# Nanobody substitutions against a YlbF family regulator

The site on this YlbF family regulator from a Syntrophomonadaceae bacterium posed a problem of mixed chemistry. Its largely helical surface set aromatic and aliphatic side chains among glutamines, glutamates and lysines, so a binder had to cover greasy patches while accommodating charges of both signs.

Target sequence: MPLHEKYSSQMEAADQSIRDAIRAAQKAYVALEKAKASQIAYEIQHAEMEYQKAMKQLQAAQQHLPYVSAVQQMHFTQAQQMLQENAPQLQ

Starting nanobody (VHH): QVQLQESGGGLVQAGGSLRLSCAVSGITSSGYNMYWYRQAPGKQRELVAIILFNGLKLYADSAKGRFTISRDNTKNTVYLQMDNLKPEDTAVYYCNARRGGEDYWGQGTQVTVSS

The predicted pose of the binder on its target:
């Protein structure tokens, strides 16, 4: 494998991991806000599951931050803060 | 004093479109996370759309592909463009502004979609 293809492949994997974690965080945030508004037990349970999934993906993706653009780093940080501010208030 | 004033509701036929407006005064809306919620009679309040202070737009599944939230900072106004409306969209729509511990609500605007 040529050296530049190896670095490009690592950068693509890091970028994808960060995007996936951000997407999971956004999905969890919507679920949390929906459950807060409705107060339906099923929606609360779903939102808690989405939250735990998103937190695991954010934690796993953290190691990739040095290898992505400054814009992606900012989006990742915003996604983390978004979840931290809202996570436990459902109960 | 902070005021959120919704407008643009009304009666529309299924398949039609409406644009809701939330005129904000007393605060600068771009510094806040802005939300649209709706509530139909006998149902729980439902999230519709979010625009965060950084401009990120998020939607509930019921709104994806049909509704668009936007912000015009020169008018201090948030919009909800609603396309391909269905009778299930019939509700009072509320605008909400949040930042830290601040939480402001409008009075709501009625949307009625006839079949």
């Amino acid at each position: 494998m040529p050296l530049h293809e190896k670095y490009s492949s690592q950068m693509e994997a890091a970028d994808q991991s960060i995007r996936d974690a951000i997407r999971a965080a956004q999905k969890a945030y919507v679920a949390l806000e929906k459950a807060k508004a409705s107060q339906i037990a099923y929606e609360i349970q779903h939102a808690e599951m989405e939250y735990q999934k998103a937190m695991k993906q954010l934690q796993a993706a953290q190691q990739h931050l040095p290898y992505v653009s400054a814009v992606q780093q900012m989006h990742f940080t915003q996604a983390q803060q978004m979840l931290q501010e809202n996570a436990p208030q459902l109960q | 004093q902070v005021q959120l004033q919704e407008s643009g509701g009304g009666l529309v036929q299924a398949g039609g479109s409406l644009r809701l407006s939330c005129a904000v005064s007393g605060i600068t809306s771009s510094g806040y996370n802005m939300y649209w919620y709706r509530q139909a009679p006998g149902k729980q309040r439902e999230l519709v759309a979010i625009i965060l202070f950084n401009g990120l737009k998020l939607y509930a599944d019921s709104a994806k592909g049909r509704f668009t939230i936007s912000r015009d900072n020169t008018k201090n106004t948030v919009y909800l463009q609603m396309d391909n409306l269905k009778p299930e969209d019939t509700a009072v729509y509320y605008c909400n502004a949040r930042r830290g511990g601040e939480d402001y609500w409008g009075q709501g605007t009625q949307v009625t979609v006839s079949s």

All structures and outcomes here came from a prediction model rather than measurement, and real binding may differ. Residues were numbered sequentially along each chain, without an antibody numbering scheme. Each step was made on, and compared with, the working design, meaning the best so far.

## Step 1: S29A

S29A improved the modelled interface and entered the working design. It removed a hydroxyl from CDR1, but neither serine nor alanine touched the target steadily, so the contacts did not explain the gain.

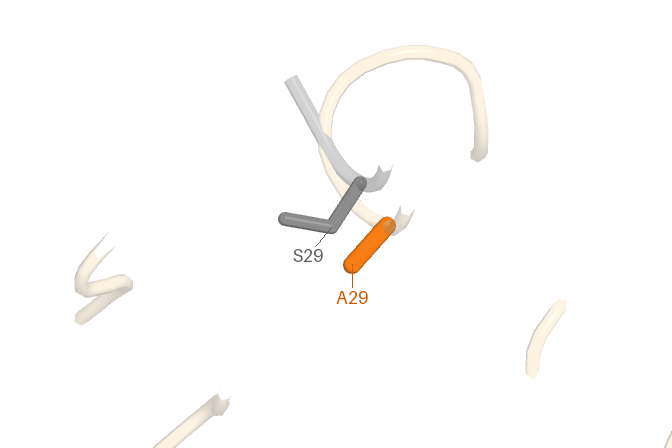
Close-up of S29A, with no target residue near enough to draw; close-ups show old side chains in gray, new ones in orange and target residues in blue. In every panel, a dashed line is a polar contact in that particular model; the text goes by what most predictions agree on, which may be fewer bonds.

## Step 2: N54S

N54S was predicted to be tolerated, with no real change. In CDR2, Asn54 had only grazed target Gln78, and the shorter serine made no steady contact, suggesting there had been little to lose. Asparagine stayed.

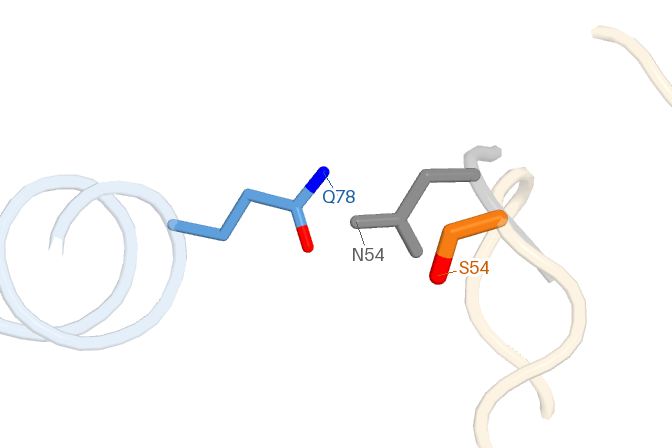
N54S beside target Gln78.

## Step 3: Y35F+L58F+R98Q

Predicted binding was far weaker with Y35F+L58F+R98Q, which was discarded. In CDR1, Tyr35 had hydrogen-bonded to target Tyr29 and rested against target Glu33. In CDR2, Leu58 had packed against target Gln26, Tyr29 and Val30, while CDR3's Arg98 had formed a salt bridge with target Glu33. The variant lost a hydroxyl and a charge, gained bulk and had no reliable pose. No single cause could be assigned.

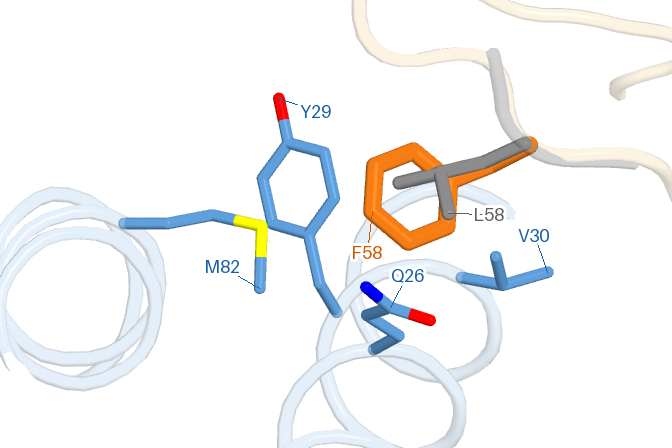
L58F overlaid on the earlier pose, with target Gln26, Tyr29, Val30 and Met82.

## Step 4: R98F

R98F alone was computed to be highly unfavorable, and arginine was kept. Phenylalanine could not pair with target Glu33, and the model no longer placed the binder with confidence. The salt bridge apparently outweighed any repulsion between Arg98 and nearby target Lys36.

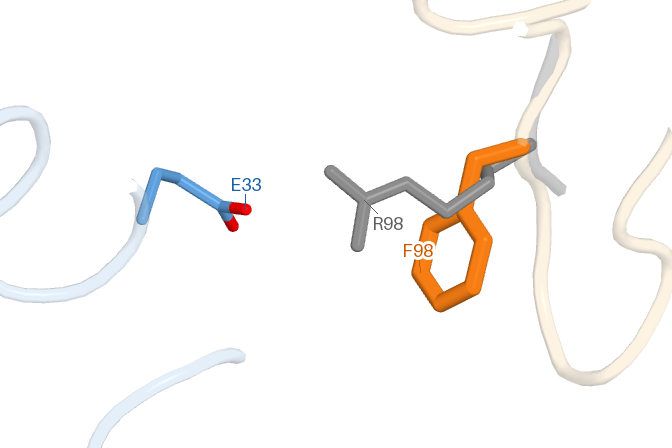
R98F overlaid on the earlier pose, with target Glu33.

## Step 5: L56V+G101S

With L56V+G101S, predicted affinity was higher, and both were carried forward. In CDR2, Leu56 had packed against target Gln26, which the shorter valine only brushed. Position 101 in CDR3 had no steady contact before or after, and binder Leu52 loosened its packing on target Tyr29. These contacts offered no explanation, and neither substitution could be credited alone.

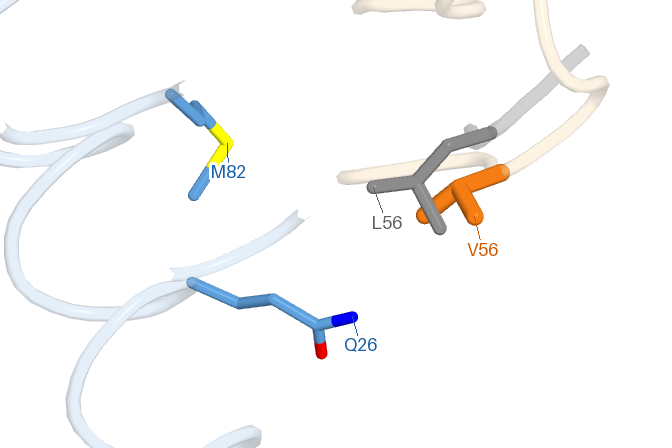
L56V with target Gln26 and Met82.

## Step 6: I50F+L52F+R98M

The modelled interface deteriorated sharply with I50F+L52F+R98M, and the working design stood. In CDR2, Ile50 had lain against target Tyr29 and Glu33, while Leu52 had skimmed target Tyr29 and Met82. No dependable pose emerged. The new rings may have crowded the helix, but methionine also removed the charge that paired with target Glu33.

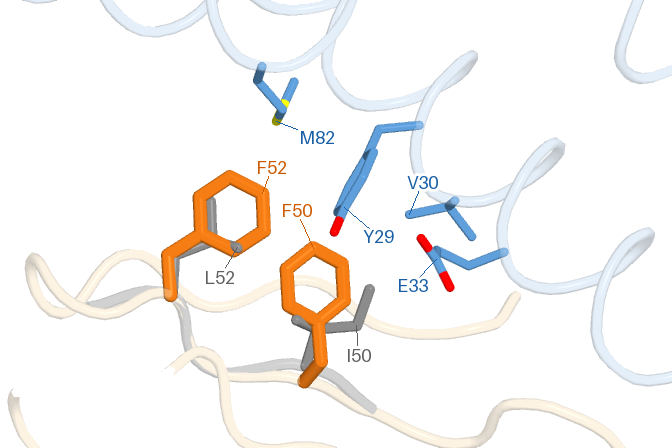
L52F and I50F overlaid on the earlier pose, with target Tyr29, Val30, Glu33 and Met82.

## Step 7: R98K

R98K was predicted to be severely damaging and was dropped. Lysine preserved the positive charge, yet the binder had no trustworthy placement. The bridge to target Glu33 probably depended on arginine's reach and its flat guanidinium group, which can donate hydrogen bonds to both oxygens of a carboxylate.

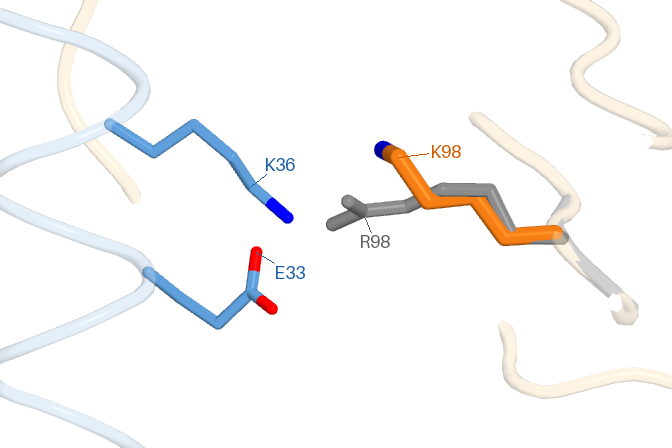
R98K overlaid on the earlier pose, with target Glu33 and Lys36.

## Step 8: L52F+L58A+Y59F

Predicted affinity was much lower for L52F+L58A+Y59F, all in CDR2, and none was kept. The binder adopted a different pose, in which Phe52 packed against target Gln26, Tyr29, Val30 and Met82, well beyond leucine's light touch. Ala58 retained target Val30 but lost Gln26, and Phe59 lost tyrosine's faint contact with target Val30. Broader packing by one residue evidently did not make up for the other changes.

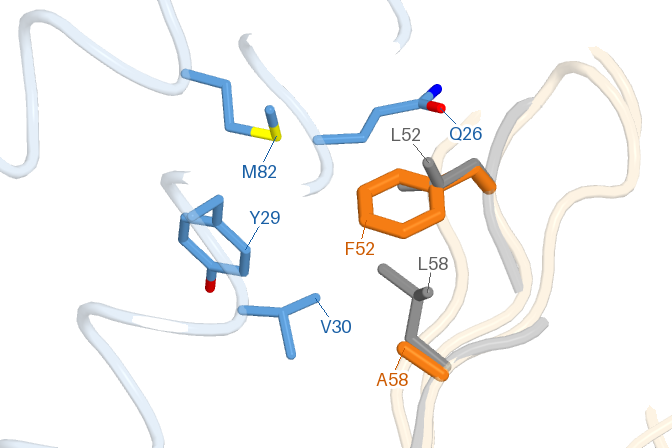
L52F and L58A with target Gln26, Tyr29, Val30 and Met82, the old binder overlaid on the new pose.

## Step 9: T28I+R98K

T28I+R98K made predicted binding far weaker and was set aside. Thr28 in CDR1 had made no steady contact, whereas Arg98 had bridged to target Glu33. The pose was again unresolved, as with R98K alone, so isoleucine provided no rescue.

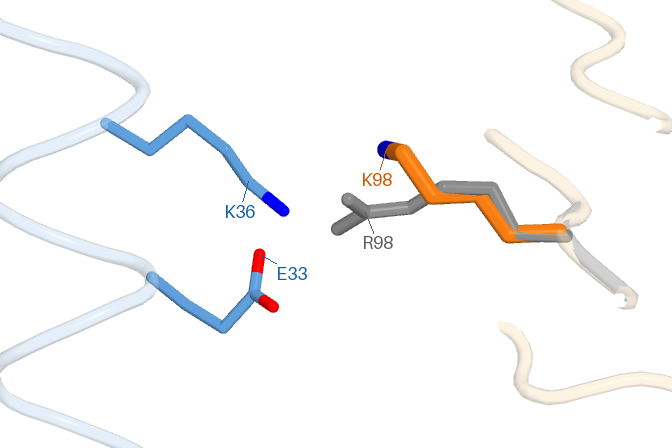
R98K overlaid on the earlier pose, with target Glu33 and Lys36.

## Step 10: I50V+L58K

I50V+L58K was computed to be strongly unfavorable and was not adopted. Valine shortened the side chain lying against target Tyr29 and Glu33, and lysine brought a charge to where leucine had covered target Gln26 and Val30. Although Arg98 remained, the model found no convincing pose, suggesting that this nonpolar packing mattered too.

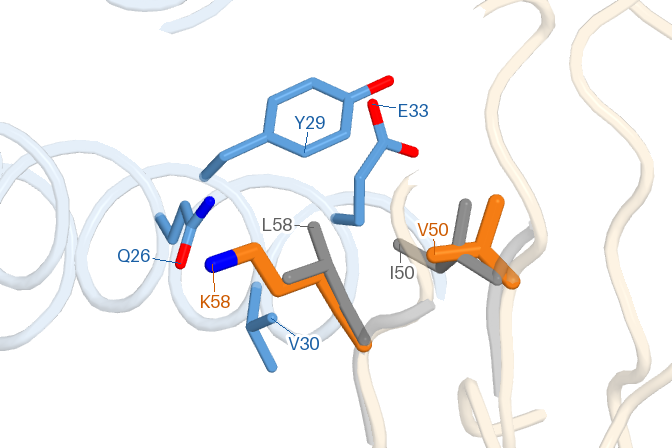
L58K and I50V overlaid on the earlier pose, with target Gln26, Tyr29, Val30 and Glu33.

## Step 11: Y35W+L58D+R98V

Y35W+L58D+R98V caused a large deterioration of the modelled interface and was rejected. Tryptophan lacked the hydroxyl of the tyrosine that had bonded to target Tyr29, aspartate was a poor chemical match for target Val30, and valine could not pair with target Glu33. With no reliable pose, their effects could not be separated.

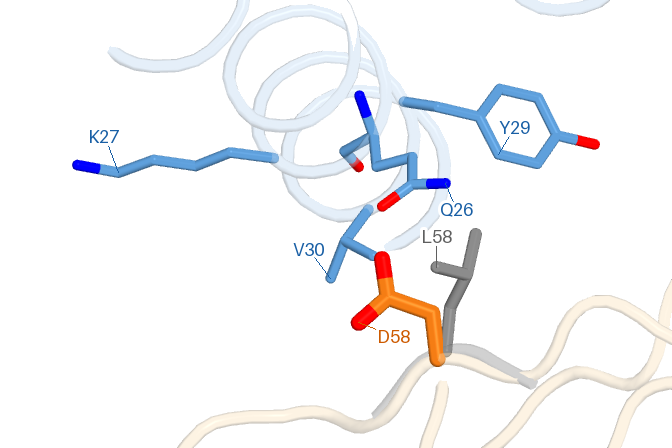
L58D overlaid on the earlier pose, with target Gln26, Lys27, Tyr29 and Val30.

## Step 12: I50N+L52F+N54D

Predicted affinity fell steeply with I50N+L52F+N54D, leaving the working design unchanged. Asn50 made a packing position against target Tyr29 polar, and Phe52 added bulk near target Met82. Asp54 replaced an amide that by then hydrogen-bonded to target Gln78. Any of these could have contributed to the uncertain placement.

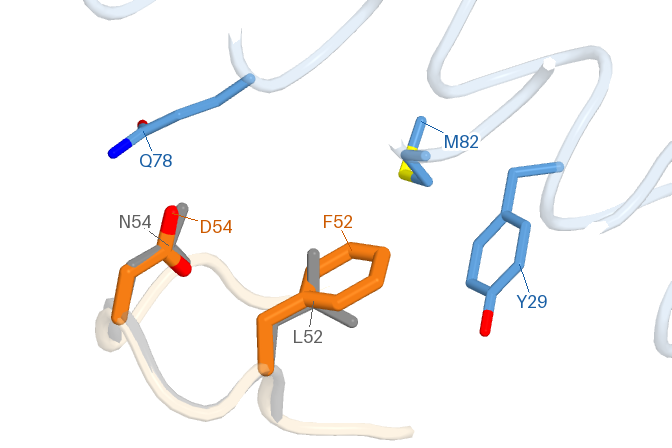
L52F and N54D overlaid on the earlier pose, with target Tyr29, Gln78 and Met82.

## Step 13: N54R+L58Y+Y59D

N54R+L58Y+Y59D was predicted to be very damaging and went no further. It replaced the asparagine bonded to target Gln78, enlarged the leucine on target Gln26 and Val30, and put an acid where tyrosine had grazed that valine. Crowding or misplaced charge was plausible, but no credible pose was available to distinguish them.

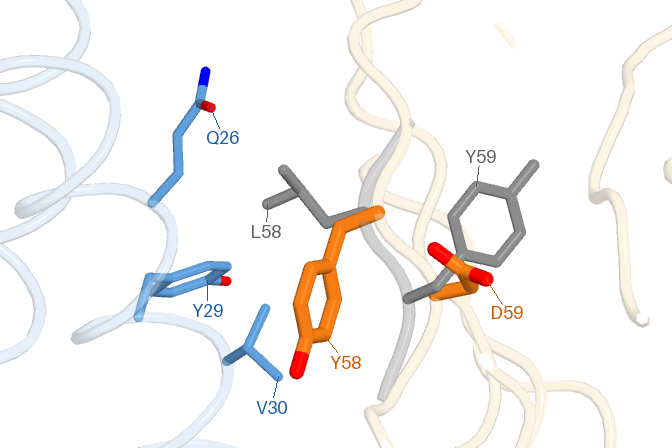
L58Y and Y59D overlaid on the earlier pose, with target Gln26, Tyr29 and Val30.

## Step 14: L52A+N54D+R98I

For L52A+N54D+R98I, predicted binding was much weaker, and the set was discarded. Alanine trimmed the side chain near target Tyr29 and Met82, aspartate changed the hydrogen-bond partner of target Gln78, and isoleucine removed the charge facing target Glu33. The binder could not be placed confidently, for which losing Arg98 might have sufficed.

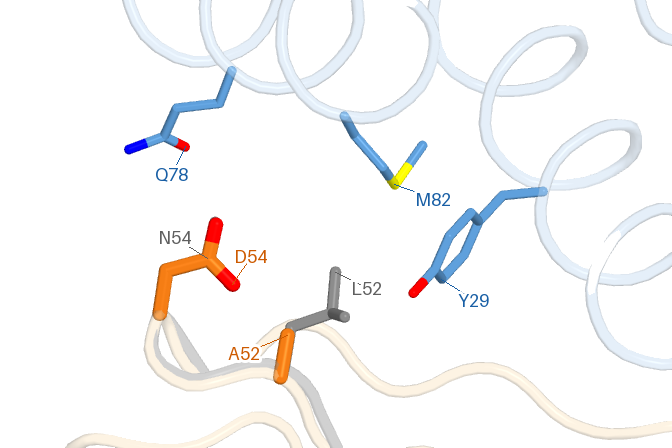
N54D and L52A overlaid on the earlier pose, with target Tyr29, Gln78 and Met82.

## Step 15: G31S+F53R+N54S

G31S+F53R+N54S was predicted to be advantageous and became the working design. Position 31 in CDR1 remained without steady contact. In CDR2, Phe53 had also lacked a partner, but arginine formed a salt bridge with target Glu85. Ser54 packed against target Gln78 in place of asparagine's hydrogen bond.

Elsewhere, framework Gln44 gained a hydrogen bond to the backbone of target Ser38, and binder Leu52 settled against target Tyr29 and Met82. Framework Leu47 lost contact with target Val30, as did binder Ile50 with target Glu33. The new charge pair was a plausible source of the gain, though F53R was not tested alone.

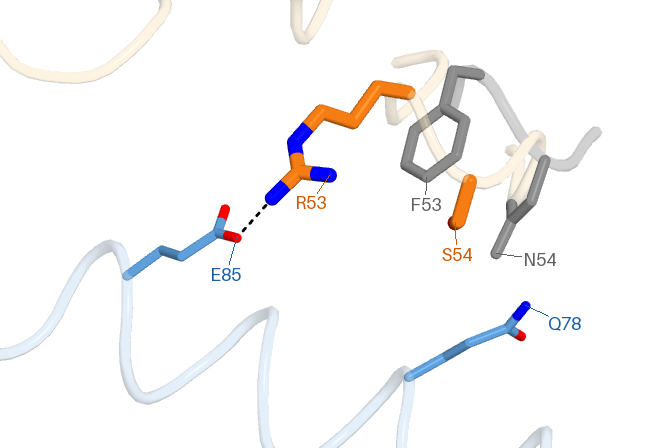
N54S and F53R with target Gln78 and Glu85.

## Step 16: Y35I

Y35I was computed to be highly unfavorable, so tyrosine stayed. Isoleucine only brushed target Tyr29 and Glu33, losing both the hydrogen bond and the ring's packing. Binder Leu47 and Ile50 regained the contacts lost in the previous step, while Gln44 lost its backbone bond. The position seemed to need tyrosine's reach, hydroxyl or both.

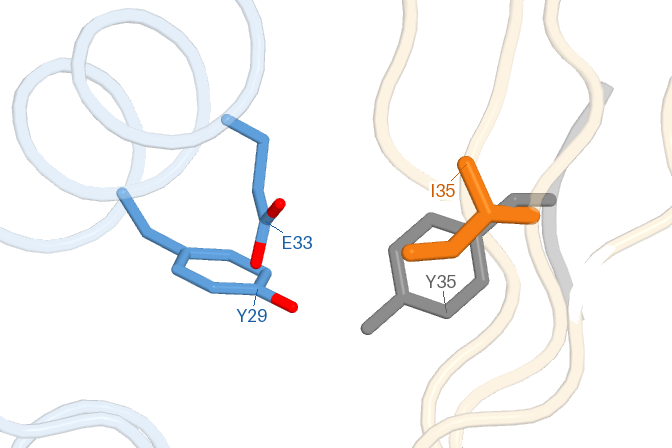
Y35I with target Tyr29 and Glu33.

## The final design

The best design combined S29A+G31S+F53R+N54S+L56V+G101S. Its modelled interface was far better than the starting one, though predicted with only moderate confidence.

Final sequence: QVQLQESGGGLVQAGGSLRLSCAVSGITASSYNMYWYRQAPGKQRELVAIILRSGVKLYADSAKGRFTISRDNTKNTVYLQMDNLKPEDTAVYYCNARRGSEDYWGQGTQVTVSS

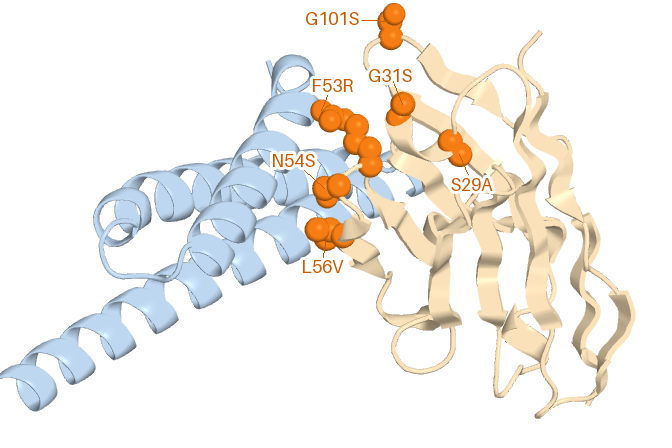
The whole final complex, with the target pale blue, the binder pale orange and side chains that differ from the start as orange spheres.

## What this target wants from a binder

The predictions favored arginine at binder position 98, paired with target Glu33, and tyrosine at 35, bonded to target Tyr29. Single substitutions supported both choices, and even lysine could not stand in for the arginine.

Around them, the models favored medium-sized aliphatic side chains at binder positions 50, 52 and 58, covering target Gln26, Tyr29, Val30 and Met82, though this evidence came from combined substitutions. Binder Arg53 facing target Glu85, with a small serine at 54, belonged to a favorable combination. Framework Tyr37, Gln44 and Leu47 extended the interface over target Glu33, Lys34, Ala37, Ser38 and Ile40, but were never varied.

The predictions argued against replacing binder Arg98 or Tyr35 and, less directly, against putting aromatic bulk, charge or much smaller side chains at binder positions 50, 52 and 58.